An antibody Fv against a FlgD/Vpr Ig-like domain

The surface covered by this Fv ran across several strands and adjoining loops of the FlgD/Vpr Ig-like domain-containing protein from Bacteria division TA06. The heavy chain faced a region rich in arginine, while the light chain lay over more hydrophobic ground.

Target sequence: MGIVGVGDKGEEGGFALGEPPRLLAPNRPNPFPDATTIQYVVPGRSSGRVPVRLMIYNILGQRVRTLVDRELTPGAYTVTWDGRDSAGIQAGSGIYFCRLEAGEASDVRKLVRMRGTSSR

Starting Fv: VH: DVQLVESGGGLVQPGGSRKLSCAASGFTFSRHDMHWVRQAPEKGLEWVAYIDDDGSDKYYADTVKGRFTISRDNPKNTLFLQMTSLRSEDTAMYYCARESMGLFFLLLGVDVWGAGTTVTVSS VL: DIQLTQSPASLAVSLGQRVTISCRASESLSDNGYSALQWYQQKPGQPPKLLIYATSKLASGVPARFSGSGSGTDFSLNIHPVEEDDIAMYFCQQETELIMTFGGGTKLEIK

All structures and effects on binding described here were predicted by computation, not measured in a laboratory. Numbering is sequential along each chain. Binder residues are marked heavy or light, and unmarked residues belong to the target. Each round began from the incumbent, the best design so far.

In round 1, the light p.Glu97Gly variant looked like neither a better nor a worse predicted binder than the start, and was set aside. The glutamate had only grazed Val112, and glycine grazed Ile95 and Val112 in a shifted pose, so there was apparently little to lose.

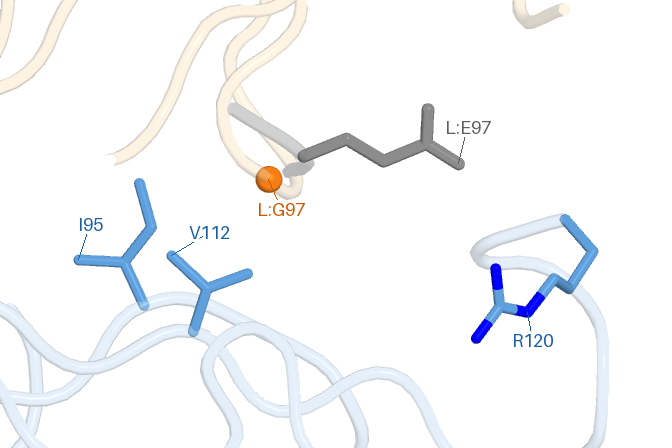
Light p.Glu97Gly with Ile95 and Val112, showing the old side chain in gray, the new residue in orange and target residues in blue. Throughout, dashed lines are the polar contacts of just the one model drawn; the discussion ignores those that don't recur across predictions.

When the binder took on light p.Glu27Leu and p.Ser30Glu in round 2, its modelled engagement was preserved, and the incumbent stayed. Light Leu27 replaced a salt bridge to Arg115 with packing, and light Glu30 found no steady partner. As the pose moved, gains at Arg109, Ile95 and Lys110 may have offset losses around Glu19 and Arg22.

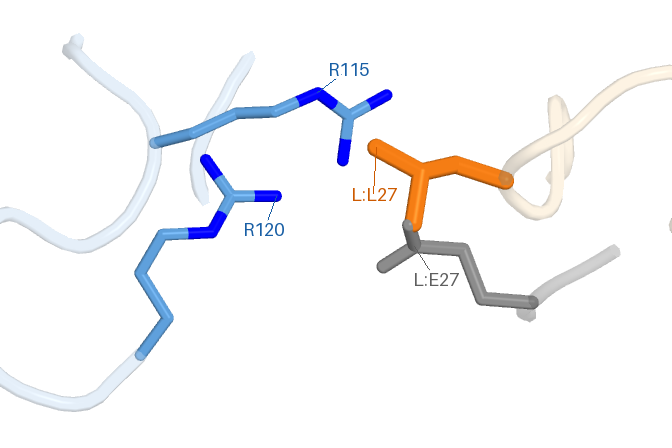
Light p.Glu27Leu with Arg115 and Arg120.

Round 3's substitution, heavy p.Asp54Tyr, strengthened the predicted interaction and was carried forward. The aspartate had merely brushed Pro26. Tyrosine lay against Arg22, Pro26 and Arg109 and hydrogen-bonded to Arg22 and the Leu24 backbone. An aromatic ring suits proline and the flat faces of arginines, which, with the new hydrogen bonds, probably explained the gain.

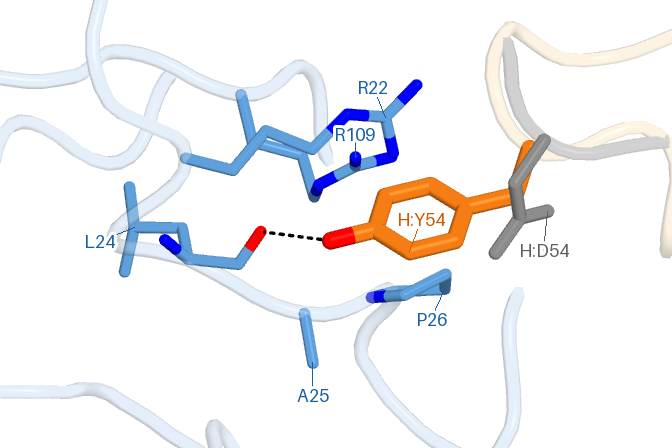
Heavy p.Asp54Tyr with Arg22, Leu24, Pro26 and Arg109, the old binder superposed on the new pose.

In round 4, heavy p.Leu103Asp and p.Phe104Tyr with light p.Glu27Met looked level with the incumbent in the prediction and were dropped. Heavy position 103 traded packing against Val108 for a backbone hydrogen bond to Arg99, which either ring at heavy 104 only skimmed. Light Met27 gave up the Arg115 salt bridge, again at no evident net cost.

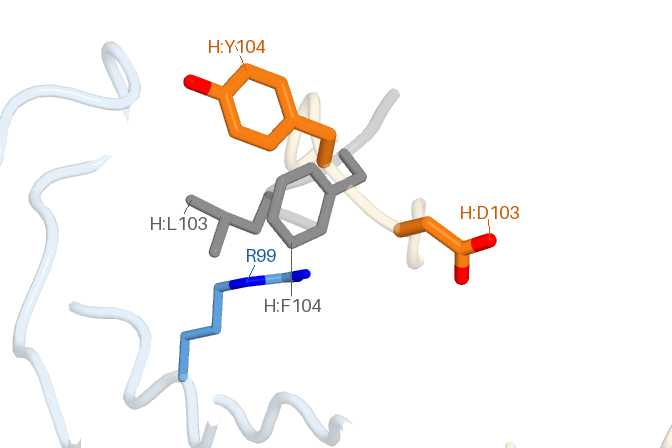
Heavy p.Leu103Asp and p.Phe104Tyr with Arg99, the old binder superposed on the new pose.

With heavy p.Thr28Ile and light p.Tyr34Val and p.Glu97Gly in round 5, computed engagement was enhanced, giving a new incumbent. Heavy Ile28 firmed up a marginal contact with Glu19. Light Val34 still met Ile59 and Leu60 but lacked tyrosine's hydrogen bond to Gln62. The pose shifted, and light position 97 exchanged contacts with Met114 and Arg115 for a backbone hydrogen bond to Lys110. The glycine alone had been neutral in the starting design, and no single substitution could be credited here.

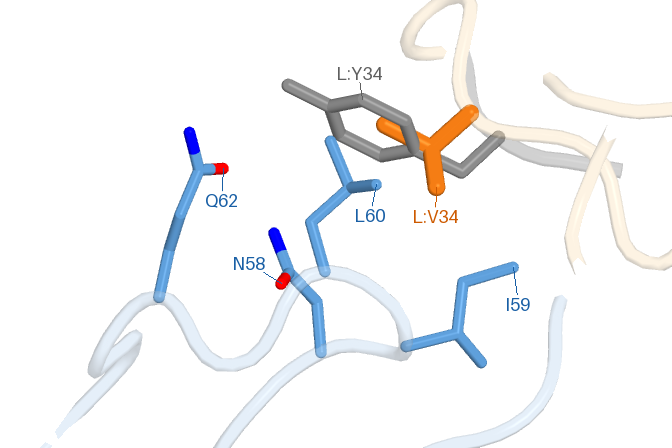
Light p.Tyr34Val with Ile59, Leu60 and Gln62.

Round 6's heavy p.Asp52Ile, p.Asp53Ala and p.Leu107Met left the predicted interaction about where it was and were not kept. Heavy Ala53 lost salt bridges to Arg22 and Arg109, and heavy Met107 had no stable contact. In possible compensation, heavy Ile52 settled against Pro26, and the shifted pose paired heavy Asp33 with Arg109 and light Glu95 with Lys110.

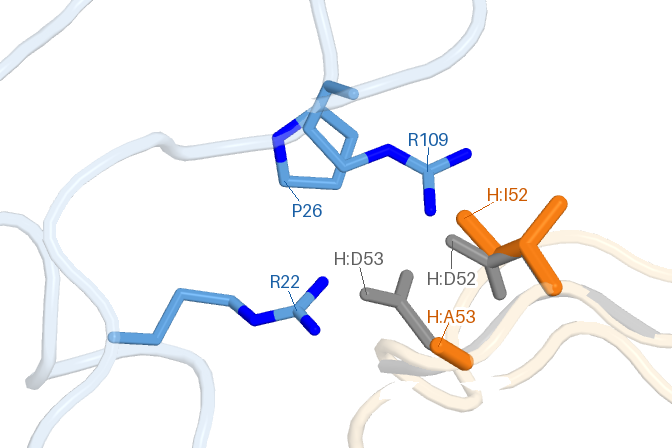
Heavy p.Asp52Ile and p.Asp53Ala with Arg22, Pro26 and Arg109, the old binder superposed on the new pose.

In round 7, the variant with heavy p.Tyr50His and light p.Thr96Asn looked like a better predicted binder and became the incumbent. Heavy position 50 stayed at the fringe of Lys110, light Asn96 met Met114 more loosely than threonine had, and heavy Asp33 lost its salt bridge to Lys110. These contacts did not explain the improvement.

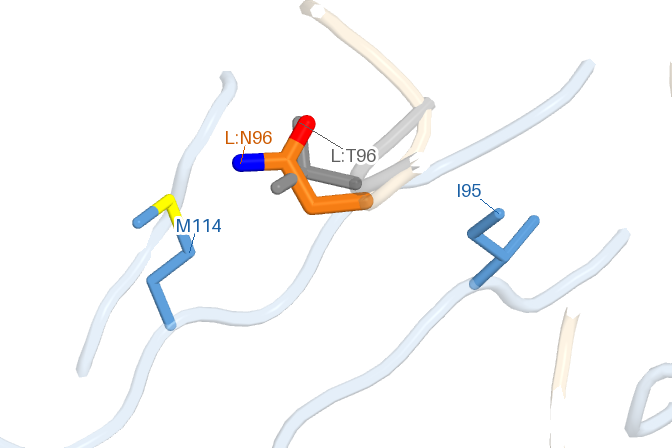
Light p.Thr96Asn with Ile95 and Met114.

On taking heavy p.Leu103Val and light p.Leu37Val and p.Glu95Leu in round 8, the binder was predicted to engage less well, so the incumbent stood. In a shifted pose, heavy Val103 gained contact with Phe97, while light position 37 still had no steady partner. Light Leu95 largely lost the glutamate's packing against Ile95, and light Lys57 left Leu60; either loss may have contributed.

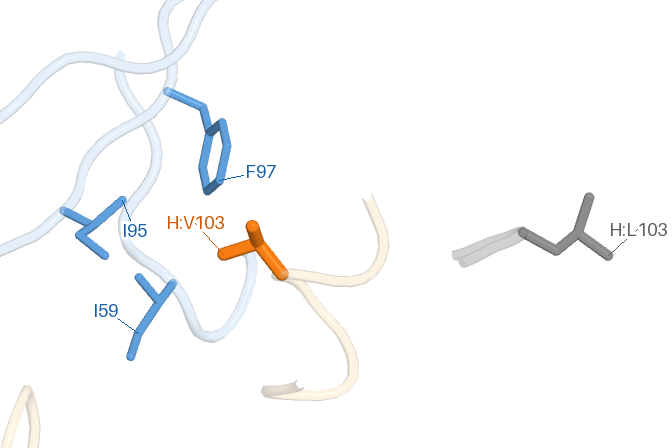
Heavy p.Leu103Val with Ile59, Ile95 and Phe97, the old binder superposed on the new pose.

Light p.Leu98Arg, in round 9, weakened the modelled interaction and was discarded. Leucine had rested on Pro31 and Val112. Arginine kept Pro31 but swapped Val112 for Met114, and the bond from light Gly97 to Lys110 disappeared. A long, charged side chain probably fitted this nonpolar patch poorly.

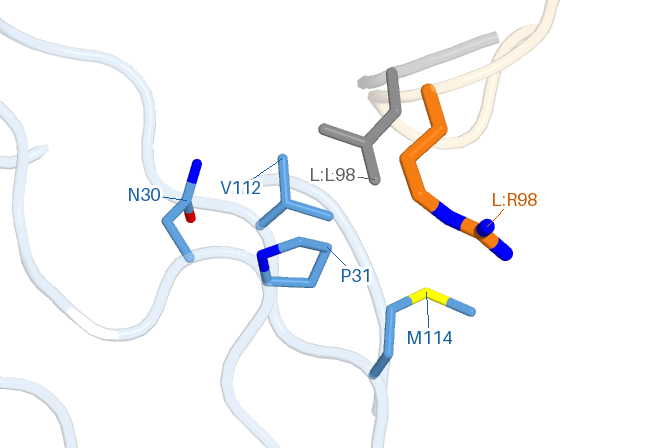
Light p.Leu98Arg with Pro31, Val112 and Met114.

In round 10, heavy p.Ile28Leu, p.Leu103Phe and p.Phe105Tyr gave a predicted binder much like the incumbent, which remained. Heavy Leu28 kept Glu19 and added Pro20. The other two positions had lacked steady contacts, and their new rings managed only a glancing one, from heavy Phe103 to Val108.

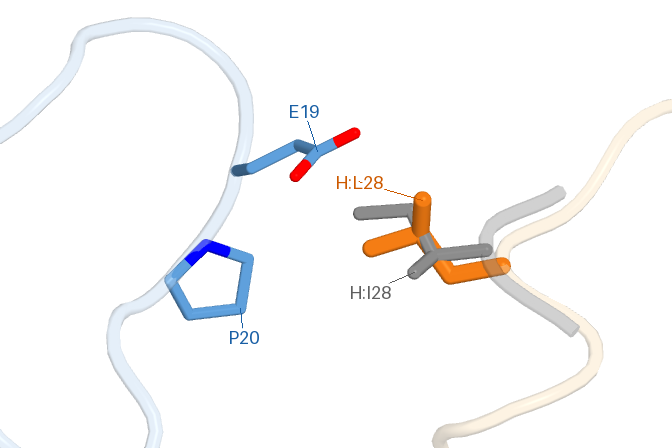
Heavy p.Ile28Leu with Glu19 and Pro20.

When round 11 introduced heavy p.Phe104Leu with light p.Ser35Asn and p.Gly97Ser, predicted engagement was severely impaired, and the set was dropped. Heavy Leu104 lost the ring's contact with Arg99. Light Ser97 met Met114 but lacked the backbone bond to Lys110, while light position 35 still just brushed Ile59. Either loss could have mattered, but neither was isolated.

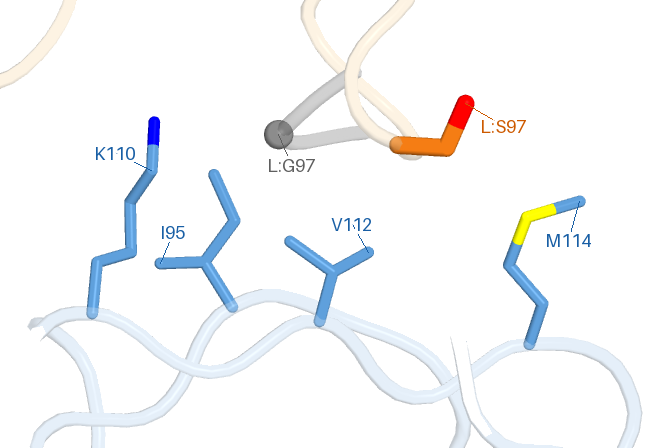
Light p.Gly97Ser with Ile95, Lys110, Val112 and Met114.

Round 12's pair, heavy p.Met101Ile and light p.Glu95Leu, weakened the computed interaction and was not kept. Neither residue at heavy 101 held a steady contact. As in round 8, the pose moved, light Leu95 sat loosely by Ile95 and light Lys57 left Leu60. Heavy Leu108 also came away from Ile59.

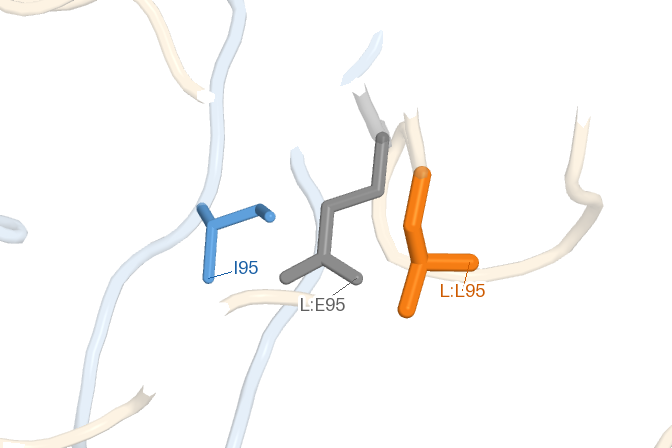
Light p.Glu95Leu with Ile95.

In round 13, the heavy p.Ser30Trp, p.Tyr54Ile and p.Asp57Tyr variant looked like a worse predicted binder and was set aside. Heavy Trp30 spread over Phe15, Pro21 and Arg22 in place of a backbone bond to Arg22. Heavy Ile54, however, retained only Pro26 of the tyrosine's partners, and heavy Tyr57 lost the Arg28 salt bridge. Those losses plausibly outweighed the new packing.

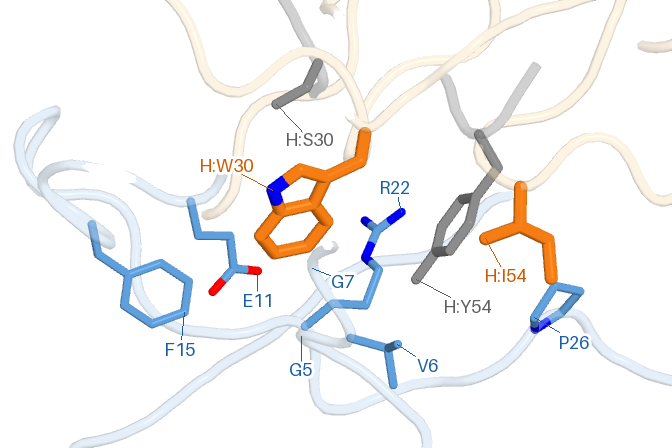
Heavy p.Ser30Trp and p.Tyr54Ile with Phe15, Arg22 and Pro26.

With heavy p.Met101Ile alone in round 14, modelled engagement was preserved, and the incumbent stayed. Isoleucine just reached Val108, where methionine had held no steady contact. This pointed to light p.Glu95Leu as the likely liability in round 12, and perhaps in round 8.

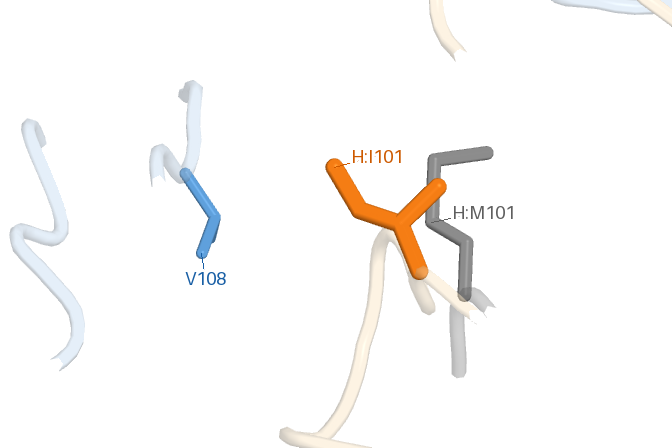
Heavy p.Met101Ile with Val108.

Heavy p.Met101Ile with p.Leu106Thr, in round 15, left the predicted interaction essentially alone and was not adopted. Heavy Leu106 had only skirted Asn58 and Gly61, and neither new residue engaged steadily, consistent with peripheral positions.

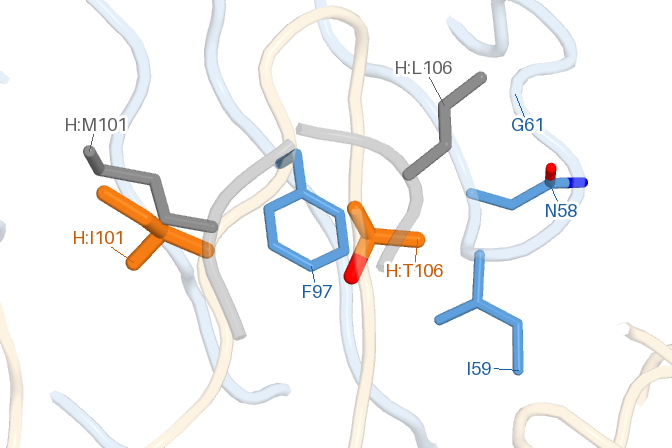
Heavy p.Met101Ile and p.Leu106Thr with Asn58, Ile59, Gly61 and Phe97.

In round 16, light p.Asn32Val with p.Asn96Met looked like a far worse predicted binder and was discarded. Light Val32 could not reproduce asparagine's hydrogen bond to Tyr96. Light position 96 made only faint contacts before and after, but its neighbour, light Gly97, lost the bond to Lys110, and light Lys57 left Leu60. The missing polar contacts offered a plausible cause, though the two substitutions could not be separated.

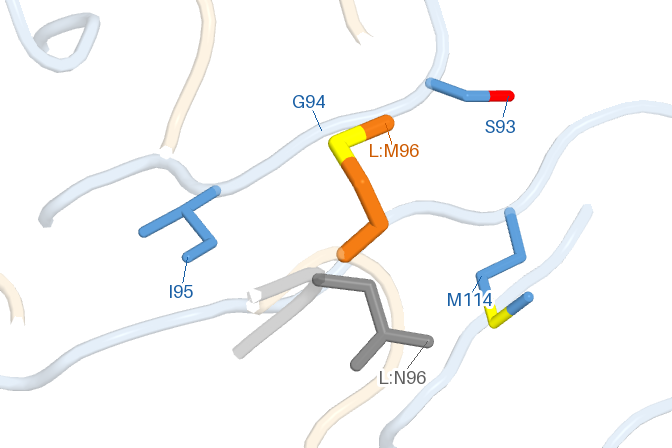
Light p.Asn96Met with Ser93, Gly94, Ile95 and Met114.

The best design overall was the incumbent from round 7, carrying heavy p.Thr28Ile, p.Tyr50His and p.Asp54Tyr with light p.Tyr34Val, p.Thr96Asn and p.Glu97Gly. It was predicted to bind far better than the start, with a confidently modelled interface.

Final Fv: VH: DVQLVESGGGLVQPGGSRKLSCAASGFIFSRHDMHWVRQAPEKGLEWVAHIDDYGSDKYYADTVKGRFTISRDNPKNTLFLQMTSLRSEDTAMYYCARESMGLFFLLLGVDVWGAGTTVTVSS VL: DIQLTQSPASLAVSLGQRVTISCRASESLSDNGVSALQWYQQKPGQPPKLLIYATSKLASGVPARFSGSGSGTDFSLNIHPVEEDDIAMYFCQQENGLIMTFGGGTKLEIK

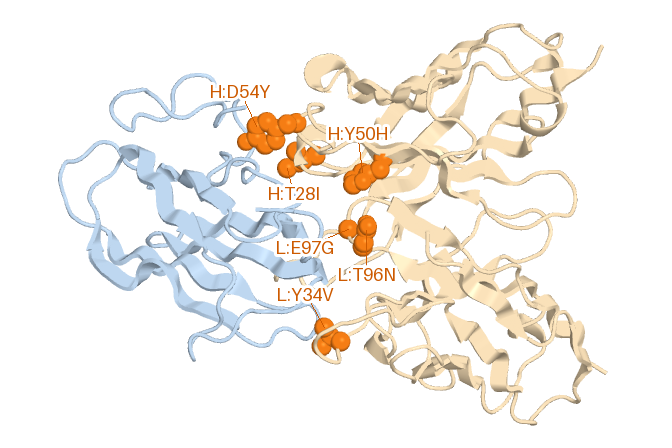
The whole final complex, with the target pale blue, the binder pale orange and side chains that differ from the start as orange spheres.

On the heavy chain, the predictions most clearly favored tyrosine at position 54, lying among Arg22, Pro26 and Arg109 and bonded to the Leu24 backbone. Acidic side chains matched the basic surface: heavy Asp53 with Arg22 and Arg109, heavy Asp57 with Arg28, and heavy Glu99 with Lys110, although heavy Asp53 was replaceable in one combination. Either isoleucine or leucine served at heavy 28, and a ring at heavy 104 beside Arg99 seemed worth keeping.

On the light chain, they favored nonpolar side chains at position 34 against Ile59 and Leu60 and at 98 against Pro31 and Val112, along with light Asn32 bonded to Tyr96, light Glu95 against Ile95, and light Gly97 offering its backbone to Lys110. Salt bridging to Arg115 appeared dispensable. The predictions argued against arginine at light 98 and probably leucine at light 95, and, less certainly because the substitutions came in groups, against giving up the hydrogen bonds of heavy Tyr54, light Asn32 or light Gly97.